How does a small helical protein hold on to a surface where greasy side chains sit right beside positive charges? A binder here has to bury oily groups against oily groups, yet still offer something negative to the charged residues next door, and any side chain that suits one need may spoil the other. The target is an acylphosphatase from Bacteroidota, a small enzyme of the family that cleaves acyl phosphates. Everything reported below about structure and binding is a computer prediction; nothing has been measured.

Target sequence: MHSLKNVRHHLKENKLRSVRIIVTGKVQGVFFRKYTLMKANETGVQGFVKNLPDGKVHIEITGNENAVNNFIAWCYTGSPNAVVEKVEVLEMEPVIFRNFEIHY

Starting binder, the first parent sequence: QSLNEDEPANYSLAEISAVLDEANSKIKELKRLGASEEEISTLIALFDDFLDAVTQKKTHKEAKAKYDAAVAKYEEIKAAYQ

Predicted complex (target, then binder):
Amino acid sequence: MHSLKNVRHHLKENKLRSVRIIVTGKVQGVFFRKYTLMKANETGVQGFVKNLPDGKVHIEITGNENAVNNFIAWCYTGSPNAVVEKVEVLEMEPVIFRNFEIHY
Amino acid sequence: QSLNEDEPANYSLAEISAVLDEANSKIKELKRLGASEEEISTLIALFDDFLDAVTQKKTHKEAKAKYDAAVAKYEEIKAAYQ
């Protein structure tokens, strides 16, 4: 009974995961945000992406564990013309987003 | 068939994806022809201006002007290498 209860608790705790992602490199002016929109739709995550004044890209997403992991993995590649040098992932308290948006 | 030019451009994800495919196809062609990194970066920026216009729901007139500029630059670069 404890084992089954822990499994159900674990599954519920992993239902939604929220992360902040900072992408460093040649990641602005290479369609990165538009490809992020496409990838978010493909993986089923919601959230937003925006360019930062220092040339980095800021992303916040929420989705199931598999969707978030697939999205993060893609960030290491980015758009076809991007050169991704660093991907920083910070866990967030769960946040609900209604959609995926590009913020300007 | 004719869009009201003063209304917001309302592109679906499929239409945005089609523009990305078009842009990348043109970029790949120009790279194969030997276009410089500067020429490629300029073309990317022009297509990105168009995509920004449609994602920010600018008017069809504004968006079309940016698309036409991107295609014109592509043709200009292509002509230099033929």
């Amino acid at each position: 009974m404890h084992s089954l209860k822990n499994v159900r608790h674990h599954l519920k705790e992993n239902k939604l995961r929220s992360v902040r992602i900072i992408v460093t490199g040649k990641v602005q002016g290479v369609f990165f945000r538009k490809y992020t929109l496409m990838k978010a739709n493909e993986t089923g995550v919601q959230g937003f992406v925006k360019n930062l004044p220092d040339g980095k890209v800021h992303i916040e997403i929420t989705g199931n564990e598999n969707a978030v992991n697939n999205f993060i993995a893609w960030c290491y590649t980015g758009s076809p013309n991007a050169v991704v040098e660093k991907v920083e992932v910070l866990e967030m308290e769960p946040v609900i987003f209604r959609n995926f948006e590009i913020h300007y | 068939q004719s869009l009201n030019e003063d209304e917001p451009a309302n592109y679906s994800l499929a239409e945005i994806s089609a523009v990305l495919d078009e842009a990348n196809s043109k970029i790949k062609e120009l790279k194969r022809l030997g276009a410089s990194e500067e020429e490629i970066s300029t073309l990317i920026a022009l297509f990105d201006d168009f995509l920004d216009a449609v994602t920010q729901k600018k008017t069809h007139k504004e968006a079309k002007a940016k698309y036409d500029a991107a295609v014109a630059k592509y043709e200009e670069i292509k002509a230099a290498y033929q």

The target offers the hydrophobic residues V30, F31, L37, M38 and I102, the basic pair R33 and K34, and the more polar Y35, N41, N81 and Y104. The binder meets them with its first two helices. For each question below, commit to an answer before reading on. Each swap is made on the parent sequence, meaning the best design so far.

For the L13T+K31L variant, what is the direction of any change in binding to the target? Downward, by a large predicted margin, so the parent sequence stays as it is. Both positions are in the binder's helix 1. L13 lies against the target's L37, M38 and N41, while K31 hydrogen-bonds to the target's N81. With both swaps in place, the model no longer settles on a reliable placement for the binder. Threonine is smaller and more polar than leucine, which probably suits the oily L37 and M38 less well, but the two swaps can't be separated.

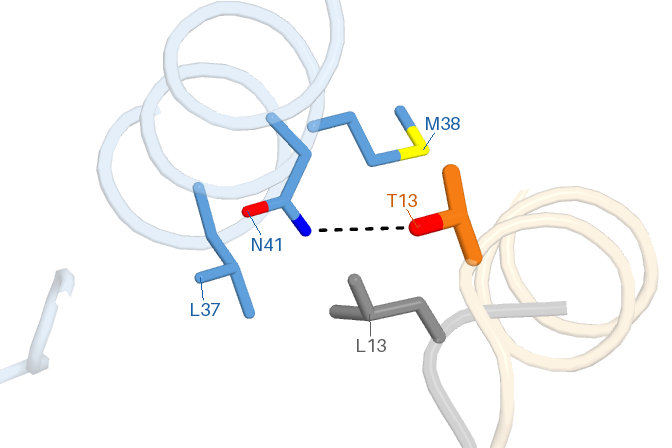
Close-up of L13T near the target's L37, M38 and N41, with the old side chain in gray, the new one in orange and the target's residues in blue. Each close-up shows one of several predicted models, with close polar atoms joined by dashes; the text goes by what most predictions agree on, which may be fewer bonds.

Up, down, or flat: binding after N24L+D48L? Down, and the predicted drop is large; the parent sequence is unchanged. In the parent, N24 on helix 1 hydrogen-bonds to the target's Y35, and D48 on helix 2 touches F31 while forming salt bridges with R33 and K34. The variant has no dependable predicted placement, so its new contacts can't be read. A likely factor is that leucine at 48 has no charge to offer the two basic residues, though N24L changes at the same time.

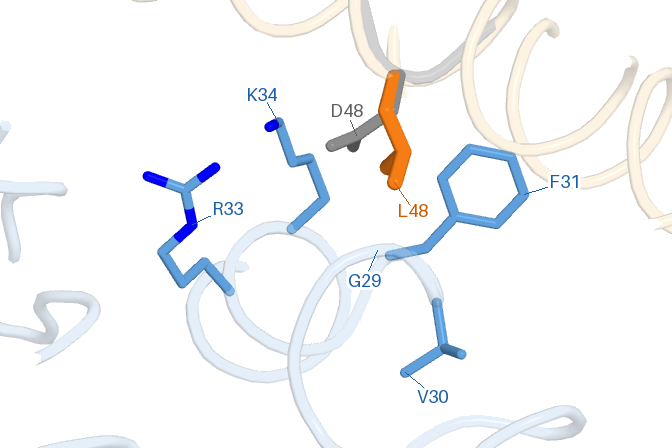
Close-up of D48L, laid onto the earlier design's pose, beside the target's F31, R33 and K34.

Would A23S hurt how this binder sticks to the target? No, likely no real effect; it is predicted to be about level with the parent sequence, which is kept. A23 sits on helix 1 against the target's F31, and S23 rests against the same ring. Serine is only slightly larger than alanine, so a small hydroxyl is probably tolerated here without earning anything.

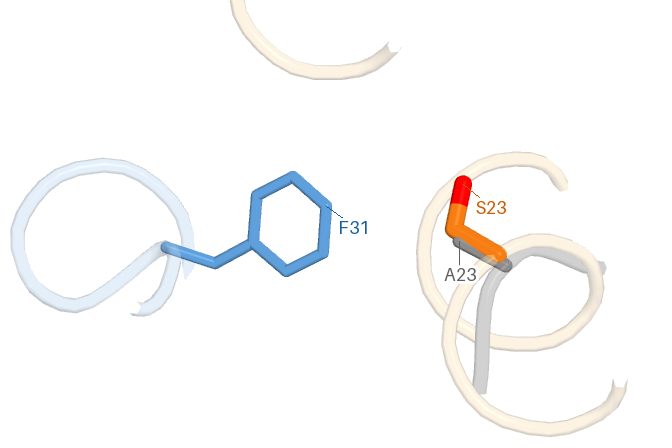
Close-up of A23S next to the target's F31.

In what direction, if any, would L13K+N24W move binding to the target? Downward, with a large predicted loss, and neither swap is kept. At 24 the picture looks busier than before: W24 reaches the target's V30, F31, Y35 and N81 and keeps a hydrogen bond to Y35. At 13, though, the lysine has only a faint contact with M38, where leucine had covered L37, M38 and N41. K31 also loses its hydrogen bond to N81. A charged lysine is probably a poor partner for that oily patch, and the extra tryptophan contacts don't make up the difference.

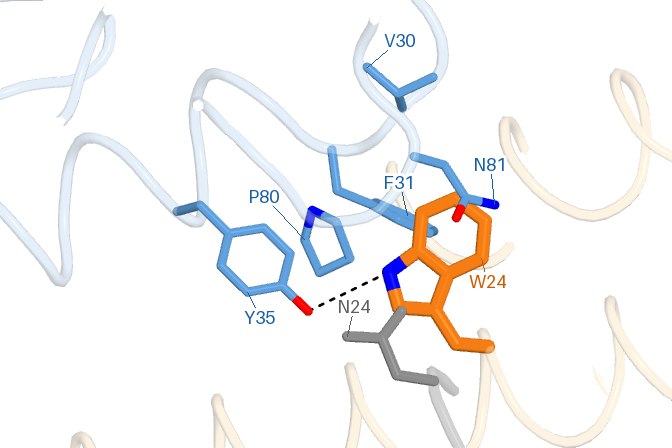
Close-up of N24W with the target's V30, F31, Y35, P80 and N81.

Describe the binding consequence of the N24A+D48Y variant. Decline, and a large one by prediction; the parent sequence carries on untouched. The swaps remove N24's hydrogen bond to the target's Y35 and replace the acid that pairs with R33 and K34. The model can't place the resulting binder with any confidence. Tyrosine is aromatic but uncharged, so the loss of negative charge at 48 may again matter, although the pair doesn't show which swap does the damage.

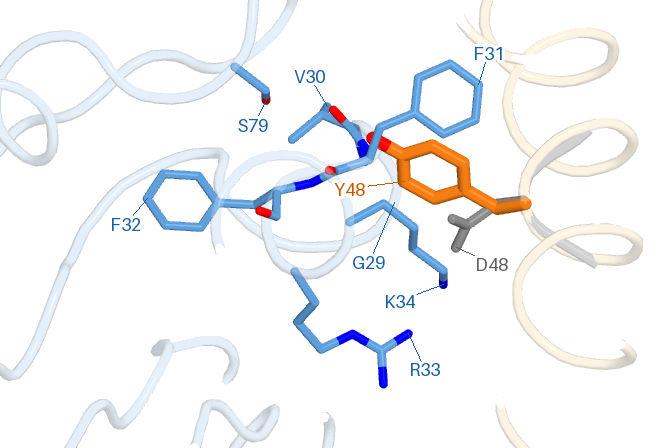
Close-up of D48Y, laid onto the earlier design's pose, near the target's F31, R33 and K34.

Would D52R help or hurt the interaction with the target? Hurt, and severely, according to the prediction; D52 remains. This is a single swap, so the effect belongs to it alone. D52, on helix 2, forms salt bridges with the target's R33 and K34 and also lies against Y104. Arginine reverses the charge, and the predicted placement becomes unreliable. The probable reason is simple repulsion: a positive side chain now faces two positive ones.

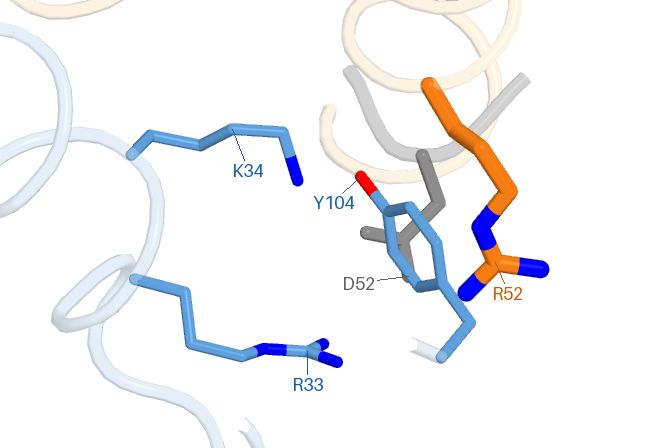
Close-up of D52R facing the target's R33, K34 and Y104.

For the L20V+N24F variant, which way does binding to the target change? Downward, with a large predicted fall, so both original residues stay. L20 on helix 1 covers the target's F31, K34 and Y35, and N24 hydrogen-bonds to Y35. No trustworthy placement emerges for the variant. Valine is shorter than leucine and may fill less of the space over F31, while phenylalanine can't replace asparagine's hydrogen bond. Either change, or both, could be responsible.

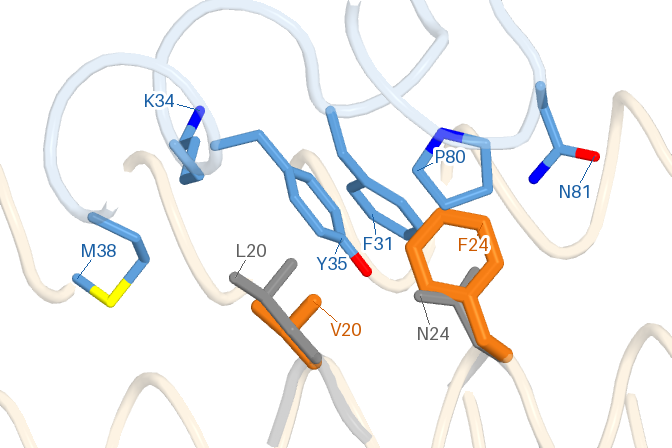
Close-up of L20V and N24F, laid onto the earlier design's pose, by the target's F31, K34 and Y35.

Up, down, or flat: binding after D48N? Down, by a wide predicted margin, and D48 is retained. Asparagine is almost the same size as aspartate but carries no charge, which makes this an informative swap. N48 still touches the target's F31 and hydrogen-bonds to K34, but the salt bridges to R33 and K34 are gone. K31's hydrogen bond to N81 disappears too. The inference is that negative charge, more than shape, is what this position supplies.

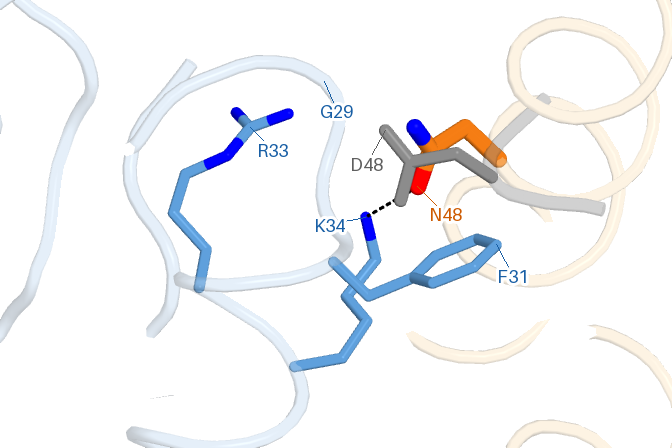
Close-up of D48N among the target's G29, F31, R33 and K34.

Would T55F+Q56V hurt how this binder sticks to the target? Yes, it's predicted to hurt a great deal, and the parent sequence keeps T55 and Q56. In the parent, both helix 2 residues engage the target's Y104, T55 through a hydrogen bond and Q56 by lying against it. F55 turns to K34, L37 and I102 instead, while V56 finds no lasting contact. L13 also loses its contact with L37. Phenylalanine may simply be too bulky for this spot, but Q56V clouds the reading.

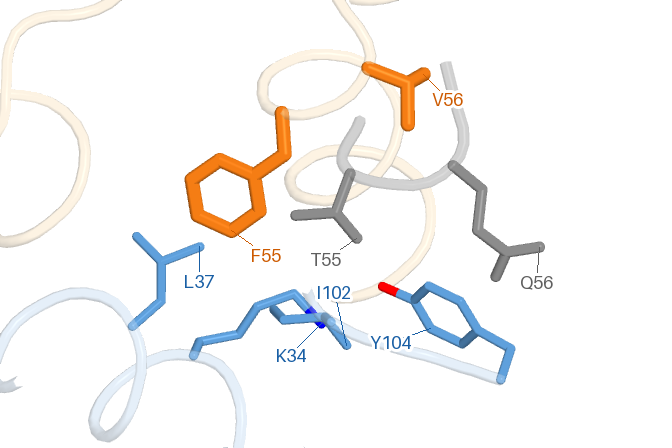
Close-up of T55F and Q56V around the target's K34, L37, I102 and Y104.

In what direction, if any, would T55V move binding to the target? Upward; the design is predicted to be better, and V55 is carried forward into a new parent sequence. Threonine's hydrogen bond to the target's Y104 is given up, and valine lies against I102. The two side chains are close in size, so the gain probably comes from trading a polar group for an oily one beside an oily isoleucine.

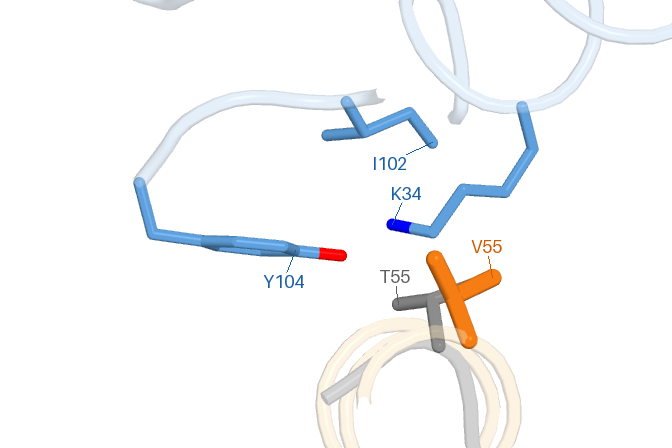
Close-up of T55V with the target's K34, I102 and Y104.

Describe the binding consequence of the N24L+D48E variant. Improvement, as predicted, and both swaps join V55 in the parent sequence. N24's hydrogen bonds to the target's Y35 and N81 give way to contact between L24 and P80. E48 keeps a salt bridge with K34, still touches F31, and its side chain hydrogen-bonds to F31's backbone. K31 loses its bond to N81, yet the design still gains. Glutamate preserves the negative charge that asparagine lacked, which probably helps; how much L24 adds is not isolated.

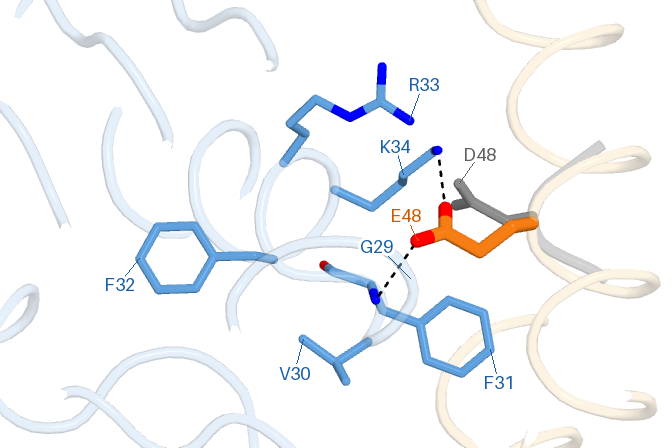
Close-up of D48E near the target's F31, R33 and K34.

Would F47L help or hurt the interaction with the target? Hurt, with a large predicted penalty, so F47 stays. This swap also stands alone. F47 on helix 2 lies against the target's F31, and L47 does the same, so the contact survives in name. What changes is the loss of an aromatic ring facing another aromatic ring, a plausible part of the cost. I16 also loses its contact with M38. These contacts alone don't fully account for so large a drop.

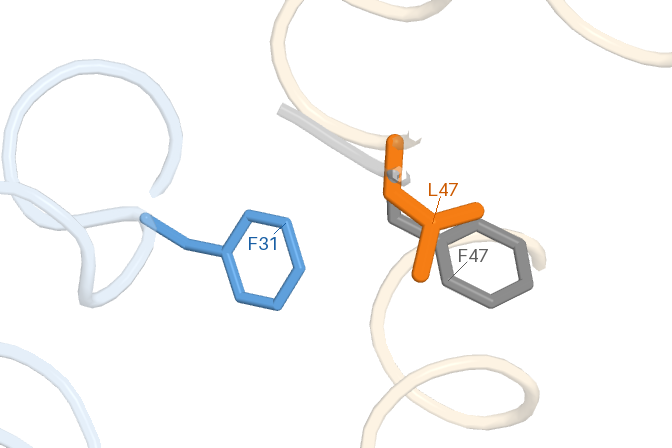
Close-up of F47L against the target's F31.

For the V55N+V71I variant, in which direction does binding to the target go? Downward, by a large predicted amount; V55 and V71 remain. V55 touches the target's I102 and Y104. N55 hydrogen-bonds to Y104 but drops I102, probably because a polar amide is a poor match for isoleucine. Elsewhere, L24 gains Y35, while L13 loses L37, E48 loses its packing on K34 and D52 loses its salt bridge with R33. Position 71, on helix 3, has no steady target contact before or after, though its share can't be ruled out.

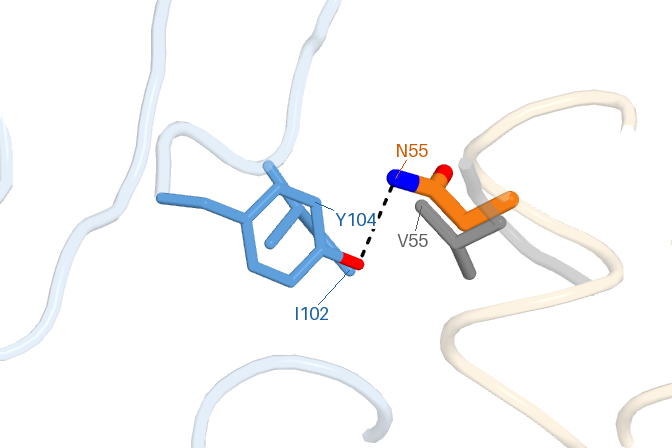
Close-up of V55N at the target's I102 and Y104.

Up, down, or flat: binding after D52W+V55W? Down, heavily, in the prediction, and the parent sequence is kept. D52 provides salt bridges to the target's R33 and K34 and a hydrogen bond to Y104; V55 covers I102 and Y104. Two tryptophans leave the binder without a believable placement. They remove a negative charge and add a lot of bulk, and either could be the cause.

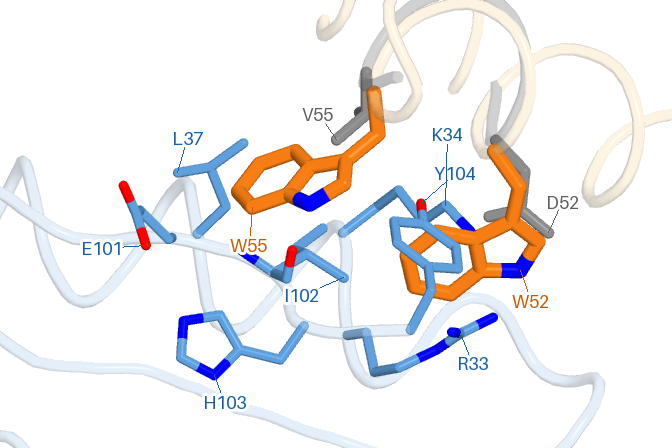
Close-up of D52W and V55W, laid onto the earlier design's pose, by the target's R33, K34, I102 and Y104.

Would L24P+F47L hurt how this binder sticks to the target? Yes, it's predicted to hurt badly, so L24 and F47 are both retained. L24 rests on the target's P80, and F47 on F31. The combined variant has no firm predicted placement. F47L was already costly by itself, so it may explain much of this. Proline also tends to disrupt helices, and position 24 is within one, but its separate effect is unknown.

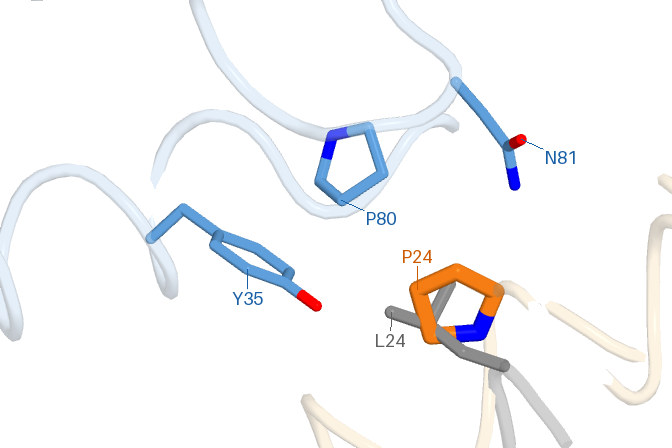
Close-up of L24P near the target's Y35, P80 and N81.

In what direction, if any, would S17K+V55P move binding to the target? Downward, and far, by prediction; neither swap enters the parent sequence. K17 on helix 1 gains a firmer contact with the target's M38, but P55 leaves I102 and has only a slight touch on Y104. I16 loses M38, and E48 loses both its packing and its salt bridge with K34. A proline within helix 2 is a likely source of disturbance, though S17K is not tested separately.

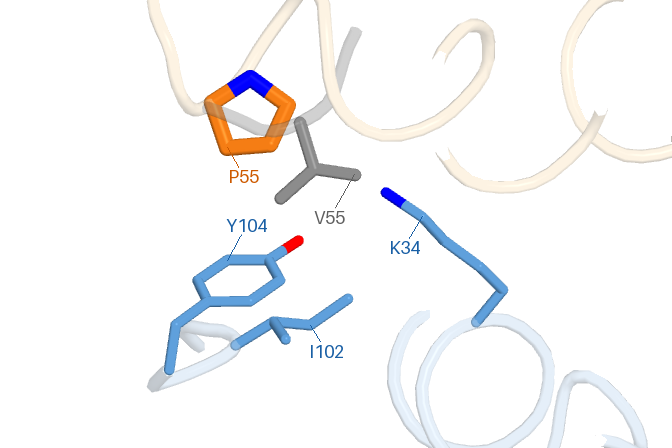
Close-up of V55P beside the target's K34, I102 and Y104.

Describe the binding consequence of the I44F+F50H variant. Improvement, on the model's reckoning, and both swaps are carried forward. I44 on helix 2 touches only the target's F31 in the parent, whereas F44 reaches V30, F31 and N81. L24 also picks up Y35. E48 gives up its hydrogen bond to F31's backbone and its packing on K34, evidently an affordable loss. The larger aromatic side chain at 44 probably covers more oily surface. Position 50 has no steady target contact either way, so any contribution from H50 is unexplained.

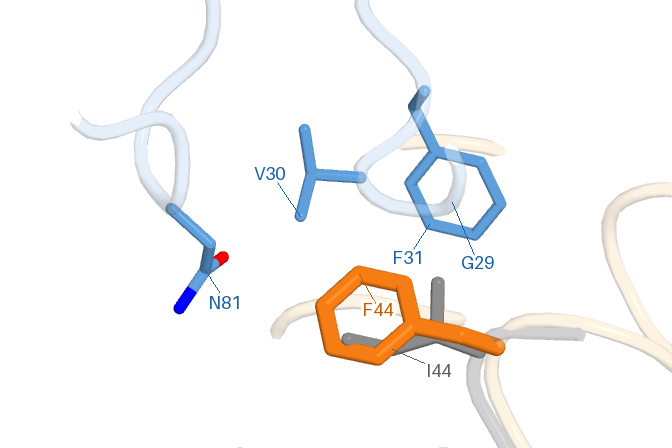
Close-up of I44F with the target's V30, F31 and N81.

Would K31F+L51F help or hurt the interaction with the target? Hurt, with a large predicted decline, so K31 and L51 stay. The binder's K31 had only a marginal contact with the target's N81, and its phenylalanine replacement has no steady one. At 51, on helix 2, phenylalanine covers the target's F31 and K34 just as leucine did, and I27 even gains F31. The listed contacts don't explain the size of the loss; crowding from two larger rings is possible but unproven.

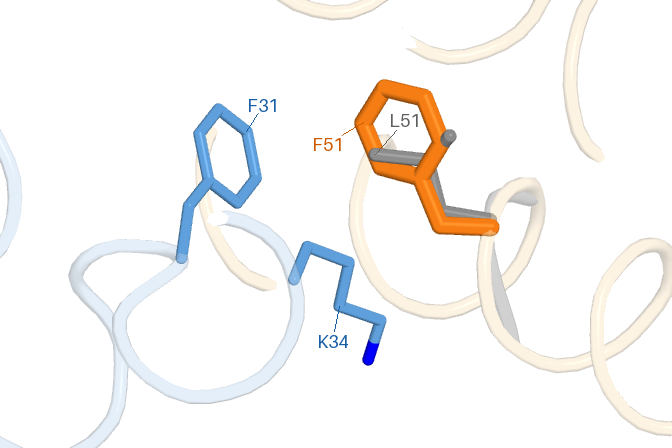
Close-up of L51F against the target's F31 and K34.

The best design overall therefore carries N24L, I44F, D48E, F50H and T55V, and is predicted to bind far better than the starting binder.

Final sequence: QSLNEDEPANYSLAEISAVLDEALSKIKELKRLGASEEEISTLFALFEDHLDAVVQKKTHKEAKAKYDAAVAKYEEIKAAYQ

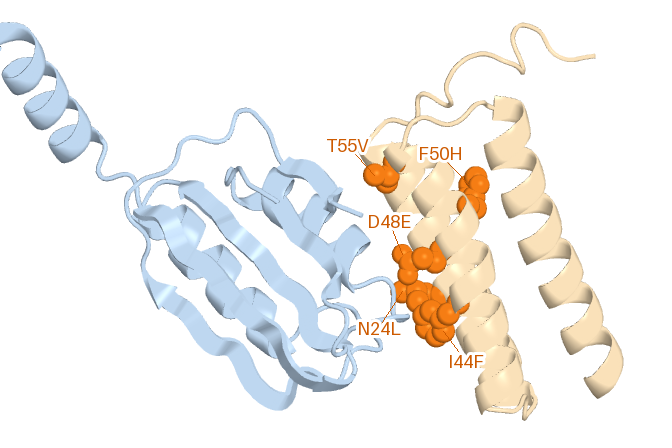
The whole final complex, with the target in pale blue, the binder in pale orange, and the side chains that differ from the start shown as orange spheres.

So what does this target want from a binder? The predictions favor an oily face built around the target's F31, with acids placed beside its basic pair. At 47 they favor phenylalanine over leucine, and at 44 a phenylalanine looks promising, though it arrived together with F50H. Leucines at 13, 20 and 51 are best left alone, since every variant that changed them fell, always with a second swap present. Position 23 accepts alanine or serine.

Keep negative charge at 48 and 52. At 48, the neutral asparagine is costly by itself, while glutamate appears in an improved design alongside N24L. At 52, reversing the charge is costly by itself. At 55, a compact, oily valine is the clearest single gain; asparagine, proline and the large aromatics all appear in weaker designs, each with a partner swap. At 24, leucine works beside E48 but failed beside L48, so its value seems to depend on its surroundings.

Above all, avoid placing positive charge against R33 and K34, and be wary of polar groups against I102 or prolines within the contacting helices. More contacts don't guarantee a better prediction, as the tryptophan at 24 shows.